# Mutations in a nanobody designed against phosphoribosylglycinamide formyltransferase

Target, the Bacteroidota enzyme: MKNLVLFASGSGSNAEKIIEHFKGSDQVRITHIYCNNPSAGIIQRAERLGVPCRVFDRESYKNGTVLKEVQSLRTDWIILAGFLWLIPADFVKAFPQRIVNIHPALLPKFGGKGMYGHFVHEAVVAAGEKESGITIHYVNEHYDEGATIFQSSFPVLPSDTPEDVAKKGQVLEHRDFPKVIESLVLPASS

Starting nanobody: QVQLQESGGGLVQAGGSLRLSCAASGSVGNIYVMGWYRQAPGKQRELVAAIYDDGSTIYANSVKGRFTISRDNAANTVYLQMNSLKPEDTAVYYCNVRLLDLRGERRDYWGQGTQVTVSS

Computed backbone of the complex, before any changes:
């Protein structure tokens, strides 16, 4: 049994798809959702989905309280599903190569500080990019700098708005992120 | 907590130049991205140019070679030098800054906008 914890800051649509994907699994359990925003849509989603949701503040995140809670759950993997805060060094040290993120661009392009949410898609469209996509990667102490695990792409049409790019990307996120997580945490038998 | 003051807009003939500026004040902390967006009547807001704290830049294809973004980190001010202006550049130009606040949260702030009008 692999124990996974999800971190989210927003609506939680990726978190929901991940939870649905592993529903009834005898190999993967989503034990908790951690959320840094008390008004985020993920909180109501978590209640509906029957997954405990811990809303935490900056102090408990920085002082190691959240890390100790996550460790007490016997967590094997931390999955960042629309989580917007930087991961502290002590998390990275405690879960080496066990923290995974999804970014709504084809890294290394359009990553780093300031490239989050709609800003990513606005930059993609403004630069005249002919494609965009998603990147699933390991997490280190720096935004979007960990080793790439998986990418998939879609065409960006000249008529696409940033909202159109966001919607196309979300389709790939929902399709691919749960499958990549499964393959990563449950490697094929050798 | 952060106030943005844009200036430098106005009316100019095609082929002319304008220089926009935007000064950030208040609880600015560490501003890692400053940029310019524009919105023409009936269109969605679009990125024009952005500049990072390390000096790296992004430009919209429509302005490359004509516009130059720069920043003065000590003054928390971003500039947009707009050369070879075209009627298609007519829009309200908005300053945007992105920073980590004192709690470490990602924050973004927008200016009120400055009108740029390019006559043919």
């Amino acid at each position: 049994m692999k124990n996974l914890v999800l971190f989210a800051s927003g609506s939680g649509s990726n978190a929901e798809k991940i939870i649905e994907h592993f529903k009834g699994s005898d190999q993967v359990r989503i034990t908790h959702i951690y959320c840094n925003n008390p008004s985020a849509g993920i909180i109501q989603r978590a209640e509906r989905l029957g997954v405990p949701c811990r809303v935490f503040d900056r102090e408990s995140y920085k002082n190691g309280t959240v890390l100790k809670e996550v460790q007490s759950l016997r967590t094997d993997w931390i999955i960042l599903a629309g989580f917007l805060w930087l991961i502290p060094a002590d998390f990275v040290k405690a879960f080496p190569q066990r923290i995974v993120n999804i970014h709504p661009a084809l890294l290394p392009k359009f990553g780093g500080k300031g490239m989050y949410g709609h800003f990513v898609h606005e930059a993609v469209v403004a630069a005249g990019e002919k494609e965009s996509g998603i990147t699933i990667h390991y997490v280190n102490e720096h935004y979007d700098e960990g080793a790439t695990i998986f990418q998939s792409s879609f065409p960006v049409l000249p008529s696409d708005t940033p909202e159109d790019v966001a919607k196309k990307g979300q389709v790939l996120e929902h399709r691919d992120f749960p499958k990549v997580i499964e393959s990563l945490v449950l490697p094929a038998s050798s | 907590q952060v106030q943005l003051q844009e200036s430098g807009g106005g009316l100019v003939q095609a082929g002319g130049s304008l220089r926009l500026s935007c000064a950030a004040s208040g609880s600015v902390g560490n501003i890692y991205v400053m940029g310019w967006y524009r919105q023409a009547p009936g269109k969605q807001r679009e990125l024009v140019a952005a500049i990072y704290d390390d000096g790296s830049t992004i430009y919209a294809n429509s302005v490359k070679g004509r516009f130059t973004i720069s920043r003065d980190n000590a003054a928390n001010t971003v500039y947009l030098q707009m050369n070879s202006l075209k009627p298609e550049d007519t829009a309200v130009y908005y300053c945007n800054v992105r920073l980590l606040d004192l709690r470490g949260e990602r924050r973004d702030y927008w200016g009120q906008g400055t009108q740029v009008t390019v006559s043919s």

Initially, the nanobody framework lay against a target helix bearing Phe119, Glu122, Ala123 and Ala126, while its CDRs met target loops around Lys113–Tyr116 and Leu84–Trp85. Numbering is sequential along each chain and follows no antibody scheme. All structures and binding changes were computed, not measured.

## Tyr52→Arg + Ile58→Met + Glu105→Asp

In the starting design, the first baseline, CDR2 Tyr52 and Ile58 grazed target Met115, and CDR3 Glu105 lay against target Trp85. Together, the mutations were neutral for predicted affinity. Arg52 and Asp105 hydrogen-bonded to the target's Gly111 backbone and Trp85, respectively, but binder Arg45 lost its salt bridge to target Glu122, perhaps offsetting those gains.

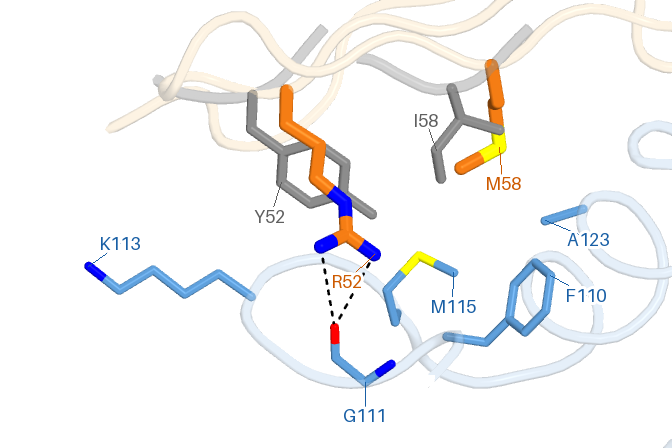
Tyr52→Arg and Ile58→Met (old side chains gray, new orange) near target Gly111, Met115 and Ala123 (blue). Each close-up shows one of several predicted models, with close polar atoms joined by dashes; the text goes by what most predictions agree on, which may be fewer bonds.

## Arg106→Gln

CDR3 Arg106 touched target Tyr116 and hydrogen-bonded to target Tyr143 and the Leu84 backbone. After the mutation, predicted affinity was lower. No reliable complex emerged, leaving the cause uncertain.

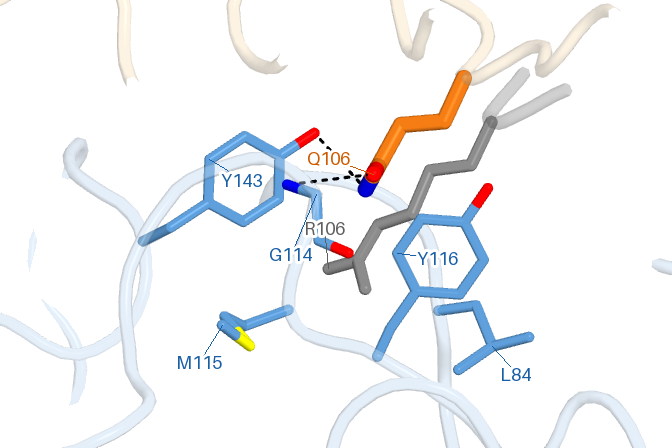
Arg106→Gln near target Leu84, Tyr116 and Tyr143.

## Asp53→Ala

CDR2 Asp53 formed a salt bridge with target Lys113. With alanine, the binder was predicted to grip less well. It could not be placed reliably, but loss of the charge pair is a plausible cause.

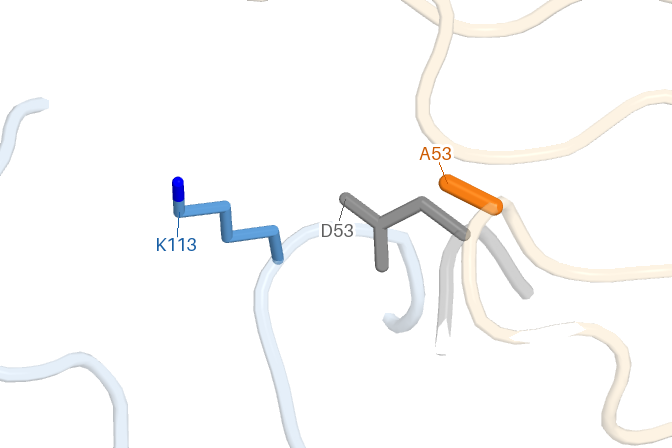
Asp53→Ala beside target Lys113.

## Asp53→Ala + Asn96→Asp + Asp108→Gln

Binder Asp53 paired with target Lys113, while CDR3 Asn96 and Asp108 touched target Phe119. Modelled recognition was poorer than in the baseline. The binding mode was uncertain, and since Asp53→Ala was unfavorable alone, the other mutations' roles remained unclear.

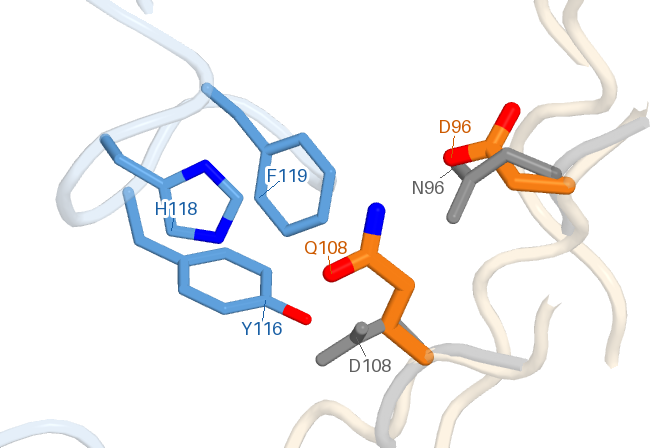
Asn96→Asp and Asp108→Gln, overlaid on the baseline pose, near target Tyr116, His118 and Phe119.

## Tyr52→Trp + Arg103→Phe + Arg106→Gln

Binder Tyr52 grazed target Lys113 and Met115, Arg103 brushed target Arg58, and Arg106 bonded to target Leu84 and Tyr143. This variant outperformed the baseline in predicted binding and replaced it.

Trp52 hydrogen-bonded to the target's Lys113 backbone and covered Met115 and Phe119. Phe103 rested against target Arg58, and Gln106 kept the bond to target Leu84. Aromatic packing and less positive charge near Arg58 probably helped, since Arg106→Gln alone had been unfavorable.

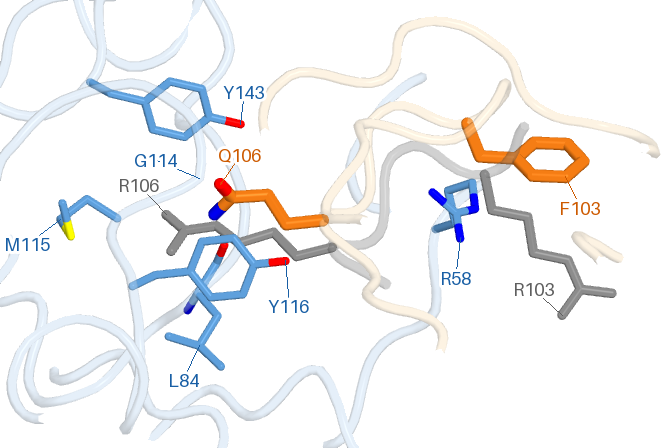
Arg103→Phe and Arg106→Gln near target Arg58, Leu84, Tyr116 and Tyr143.

## Tyr32→Leu

CDR1 Tyr32 lay against target Lys113. Carrying leucine, the binder was essentially unchanged in predicted binding, and the baseline stayed. Leu32 only skimmed target Lys113 and Gly114, suggesting that the ring was dispensable.

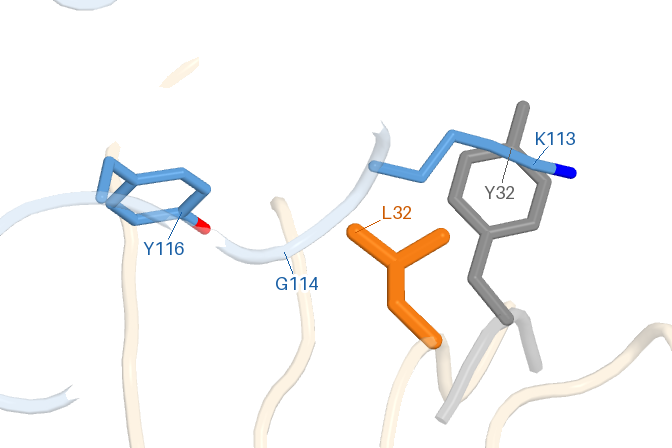
Tyr32→Leu near target Lys113, Gly114 and Tyr116.

## Arg107→Met

CDR3 Arg107 sat near the like-charged target Arg58 and bonded through its backbone to target Tyr116. The mutation left computed affinity about the same. Methionine kept the backbone bond and removed the charge, so any repulsion was probably minor.

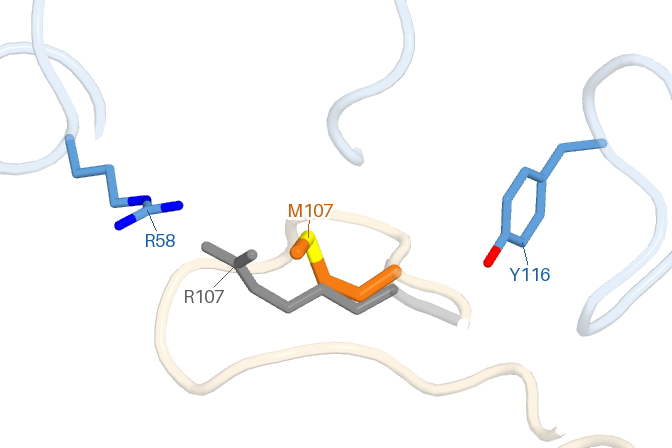
Arg107→Met near target Arg58 and Tyr116.

## Arg98→Leu + Leu99→Val + Glu105→Pro

In CDR3, Arg98 bonded to the target backbone at Gly114 and Tyr116, Leu99 grazed target Tyr116, and Glu105 engaged target Arg58 and Trp85. After these mutations, predicted affinity was far lower. No dependable structure resulted. Proline cannot supply glutamate's salt bridge and may have distorted the loop, though its effect was not isolated.

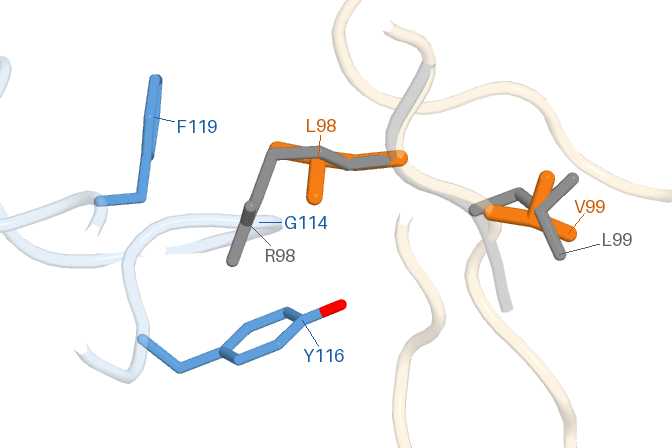
Arg98→Leu and Leu99→Val, overlaid on the baseline pose, near target Gly114, Tyr116 and Phe119.

## Tyr32→Leu + Val33→Ile + Arg98→Gln

Binder Tyr32 touched target Lys113, while Val33 and Arg98 both met target Phe119. With these mutations, the binder was predicted to grip far better and became the baseline.

Ile33 reached target Gly114 as well as Phe119. Gln98 stayed against Phe119 without arginine's bonds to the target backbone. Because Tyr32→Leu alone had been neutral, a closer fit around Phe119 from positions 33 and 98 may explain the gain.

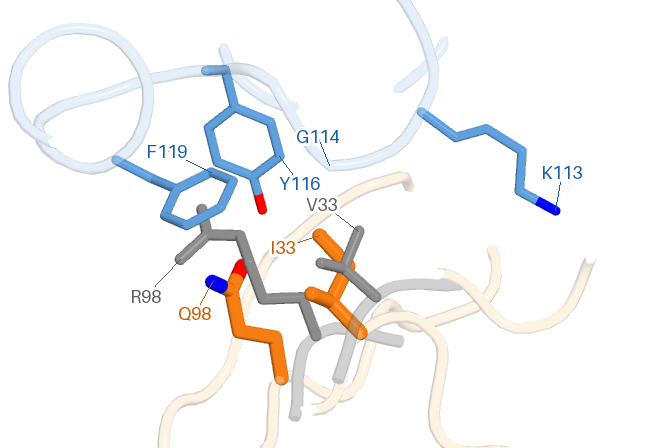
Val33→Ile and Arg98→Gln near target Gly114, Tyr116 and Phe119.

## Leu32→Met + Ile33→Arg + Asp101→Gly

Binder Leu32 touched target Lys113, Ile33 met target Gly114 and Phe119, and Asp101 formed a salt bridge with target Arg58. Modelled recognition was far poorer than in the baseline. The pose was unresolved, but a bulky charge beside Phe119 and removal of the acid could both have contributed.

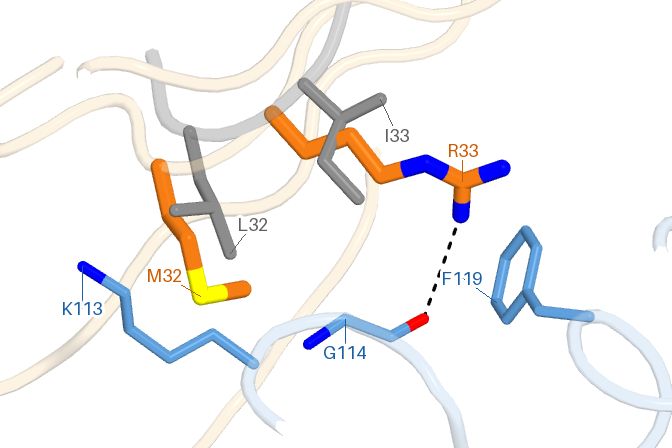
Leu32→Met and Ile33→Arg near target Lys113, Gly114 and Phe119.

## Ile33→Met

CDR1 Ile33 nestled against target Gly114 and Phe119. The binder bearing methionine fell far short of the baseline in predicted binding. It could not be positioned with confidence. Hydrophobicity alone seemed insufficient here, and isoleucine's branched shape probably mattered.

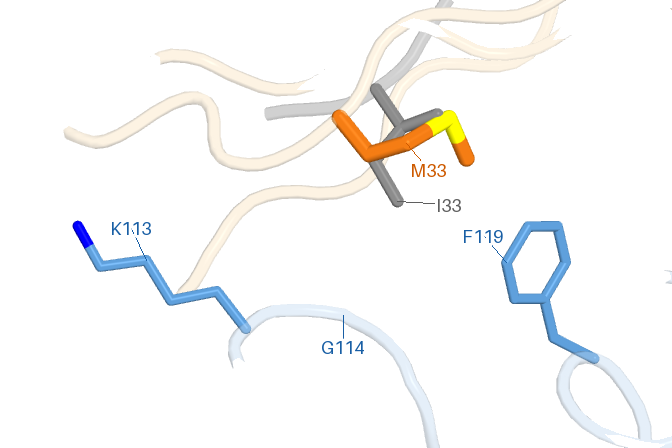
Ile33→Met near target Lys113, Gly114 and Phe119.

## Leu100→Val

CDR3 Leu100 rested on target Lys113 and Tyr116. Carrying valine, the binder improved in predicted binding and became the baseline. Val100 made no persistent target contact, so the contacts did not explain the gain.

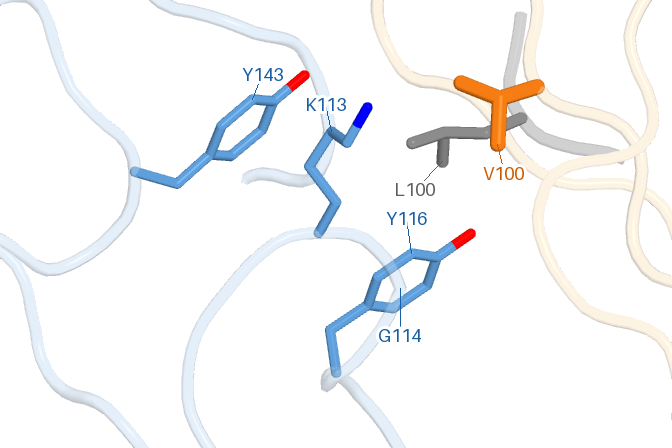
Leu100→Val near target Lys113, Tyr116 and Tyr143.

## Ile33→Pro

Binder Ile33 still spanned target Gly114 and Phe119. The mutation greatly reduced predicted affinity. Pro33 retained Gly114 but lost Phe119, again suggesting a need for a side chain shaped to fit that ring.

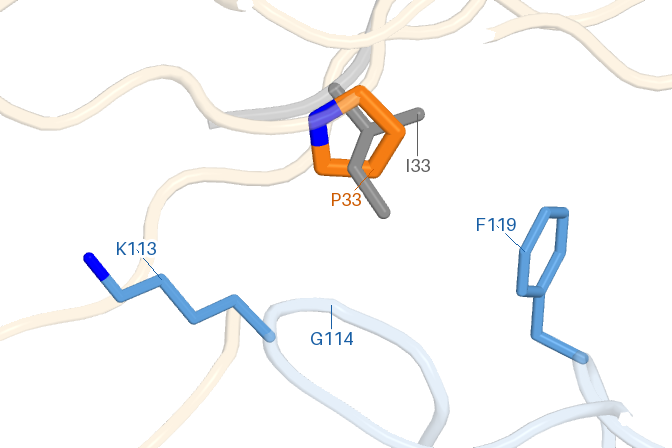
Ile33→Pro near target Lys113, Gly114 and Phe119.

## Leu102→Ser + Phe103→Ser + Gln106→Arg

In CDR3, Leu102 grazed target Leu86, Phe103 contacted target Arg58, Tyr61, Lys62 and Trp85, and Gln106 met target Gly114 and Tyr116. After these mutations, computed affinity was lower. Ser103 merely brushed Trp85, and binder Asp101 and Glu105 lost their salt bridges to Arg58. Removing the large side chain at 103 may have loosened this stretch.

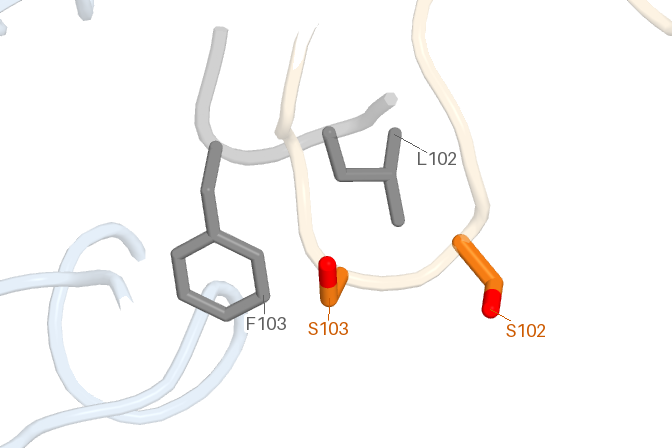
Leu102→Ser and Phe103→Ser, with the earlier binder overlaid on the new pose.

## Leu32→Ala + Phe103→Leu + Gly104→Tyr

Binder Leu32 touched target Lys113, Phe103 occupied the target's Tyr61/Trp85 patch, and Gly104 skimmed target Leu84, Leu86 and Tyr116. This variant was predicted to grip far worse. Leu103 kept a backbone bond to target Leu86 but lost the packing, while Tyr104 lay against Trp85. Poorer filling of the patch, or lost glycine flexibility, could have been responsible.

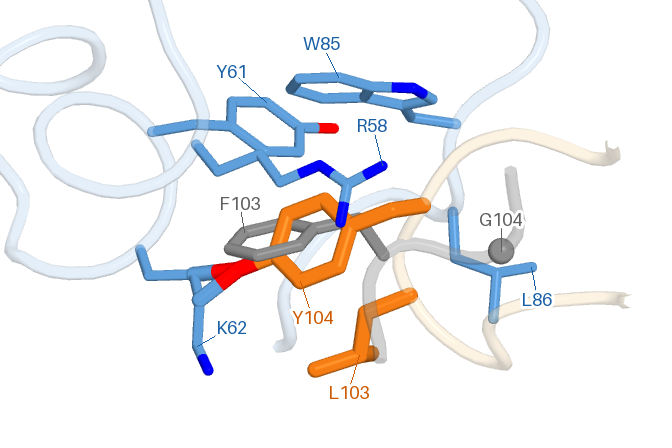
Phe103→Leu and Gly104→Tyr near target Arg58, Tyr61, Trp85 and Leu86.

## Leu102→Asp

Binder Leu102 made only glancing contact with target Leu86. Modelled recognition improved over the baseline, and the mutation was kept. Asp102 touched Leu86 just as lightly. The contacts offered no explanation, although longer-range attraction to target Arg58 and Lys62 is plausible.

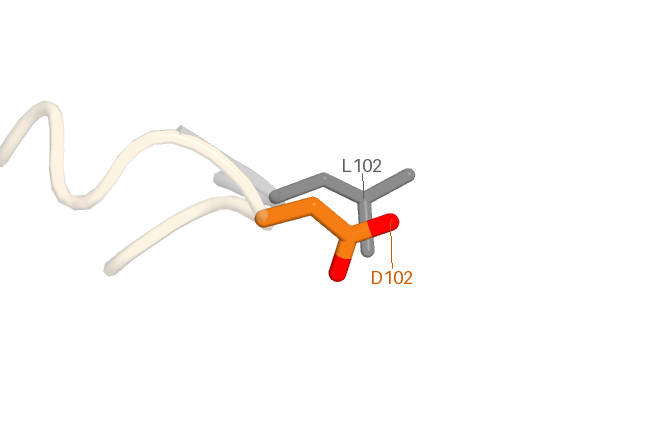
Leu102→Asp in the binder.

## Ile58→Phe + Arg107→Lys + Asp108→Ala

Binder Ile58 grazed target Met115, Phe119 and Ala123, whereas Arg107 and Asp108 had no lasting target contacts. This variant surpassed the baseline in predicted binding and was carried forward. Phe58 covered target Ala123, Ala126 and Ala127, while Lys107 and Ala108 remained unengaged. Small alanines leave room for a flat ring, a likely but unisolated source of the gain.

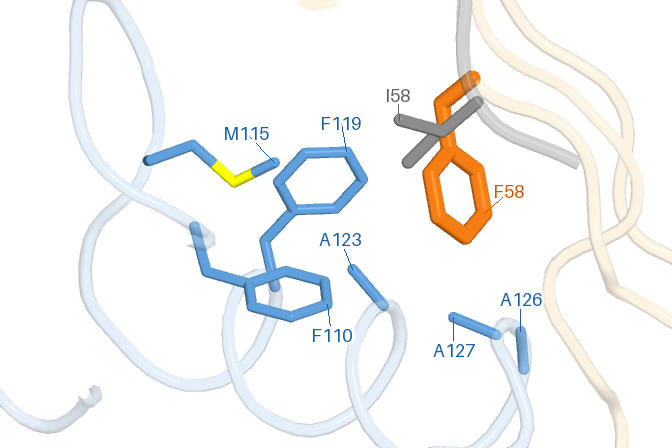
Ile58→Phe near target Ala123, Ala126 and Ala127.

## Phe103→Met

Binder Phe103 lay among target Arg58, Tyr61, Lys62 and Trp85. Carrying methionine, the binder was about unchanged in predicted binding, so phenylalanine stayed. Met103 preserved those contacts, and binder Asp102 gained salt bridges to Arg58 and Lys62. A long, flexible nonpolar chain apparently could replace the ring.

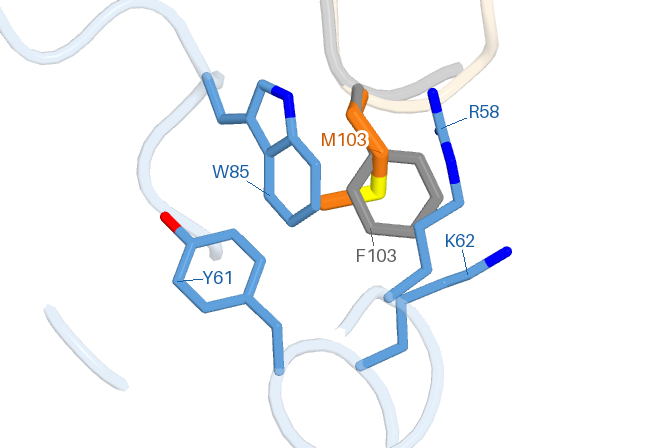
Phe103→Met near target Arg58, Tyr61, Lys62 and Trp85.

## The resulting design and what the predictions favor

The best design combined Tyr32→Leu + Val33→Ile + Tyr52→Trp + Ile58→Phe + Arg98→Gln + Leu100→Val + Leu102→Asp + Arg103→Phe + Arg106→Gln + Arg107→Lys + Asp108→Ala. Its predicted binding was far better than that of the start.

Final sequence: QVQLQESGGGLVQAGGSLRLSCAASGSVGNILIMGWYRQAPGKQRELVAAIWDDGSTFYANSVKGRFTISRDNAANTVYLQMNSLKPEDTAVYYCNVQLVDDFGEQKAYWGQGTQVTVSS

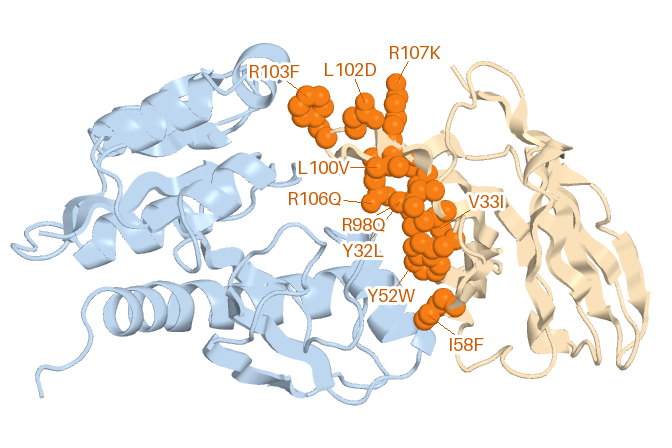
The final complex, with the target pale blue, the binder pale orange and side chains differing from the start as orange spheres.

The predictions favor close nonpolar packing on and beside the target helix: binder Ile33 and Trp52 against target Phe119, and Phe58 over the target's alanines. Framework Tyr37 and Asn61 add hydrogen bonds to target Glu122 and the Ala126 backbone, respectively.

In CDR3, they favor phenylalanine or methionine at 103 against target Tyr61 and Trp85, with acids nearby. Binder Asp101 and Glu105 pair with target Arg58, and aspartate is preferred to leucine at 102. Valine is preferred to leucine at 100 despite making less contact, while positions 32 and 107 tolerate some change.

The predictions disfavor methionine or proline at binder position 33 and, at least in the starting design, loss of Asp53. Combined mutations also argue, less directly, against arginine at 33, serine or leucine at 103, bulk at 104, and removal of the acids facing target Arg58.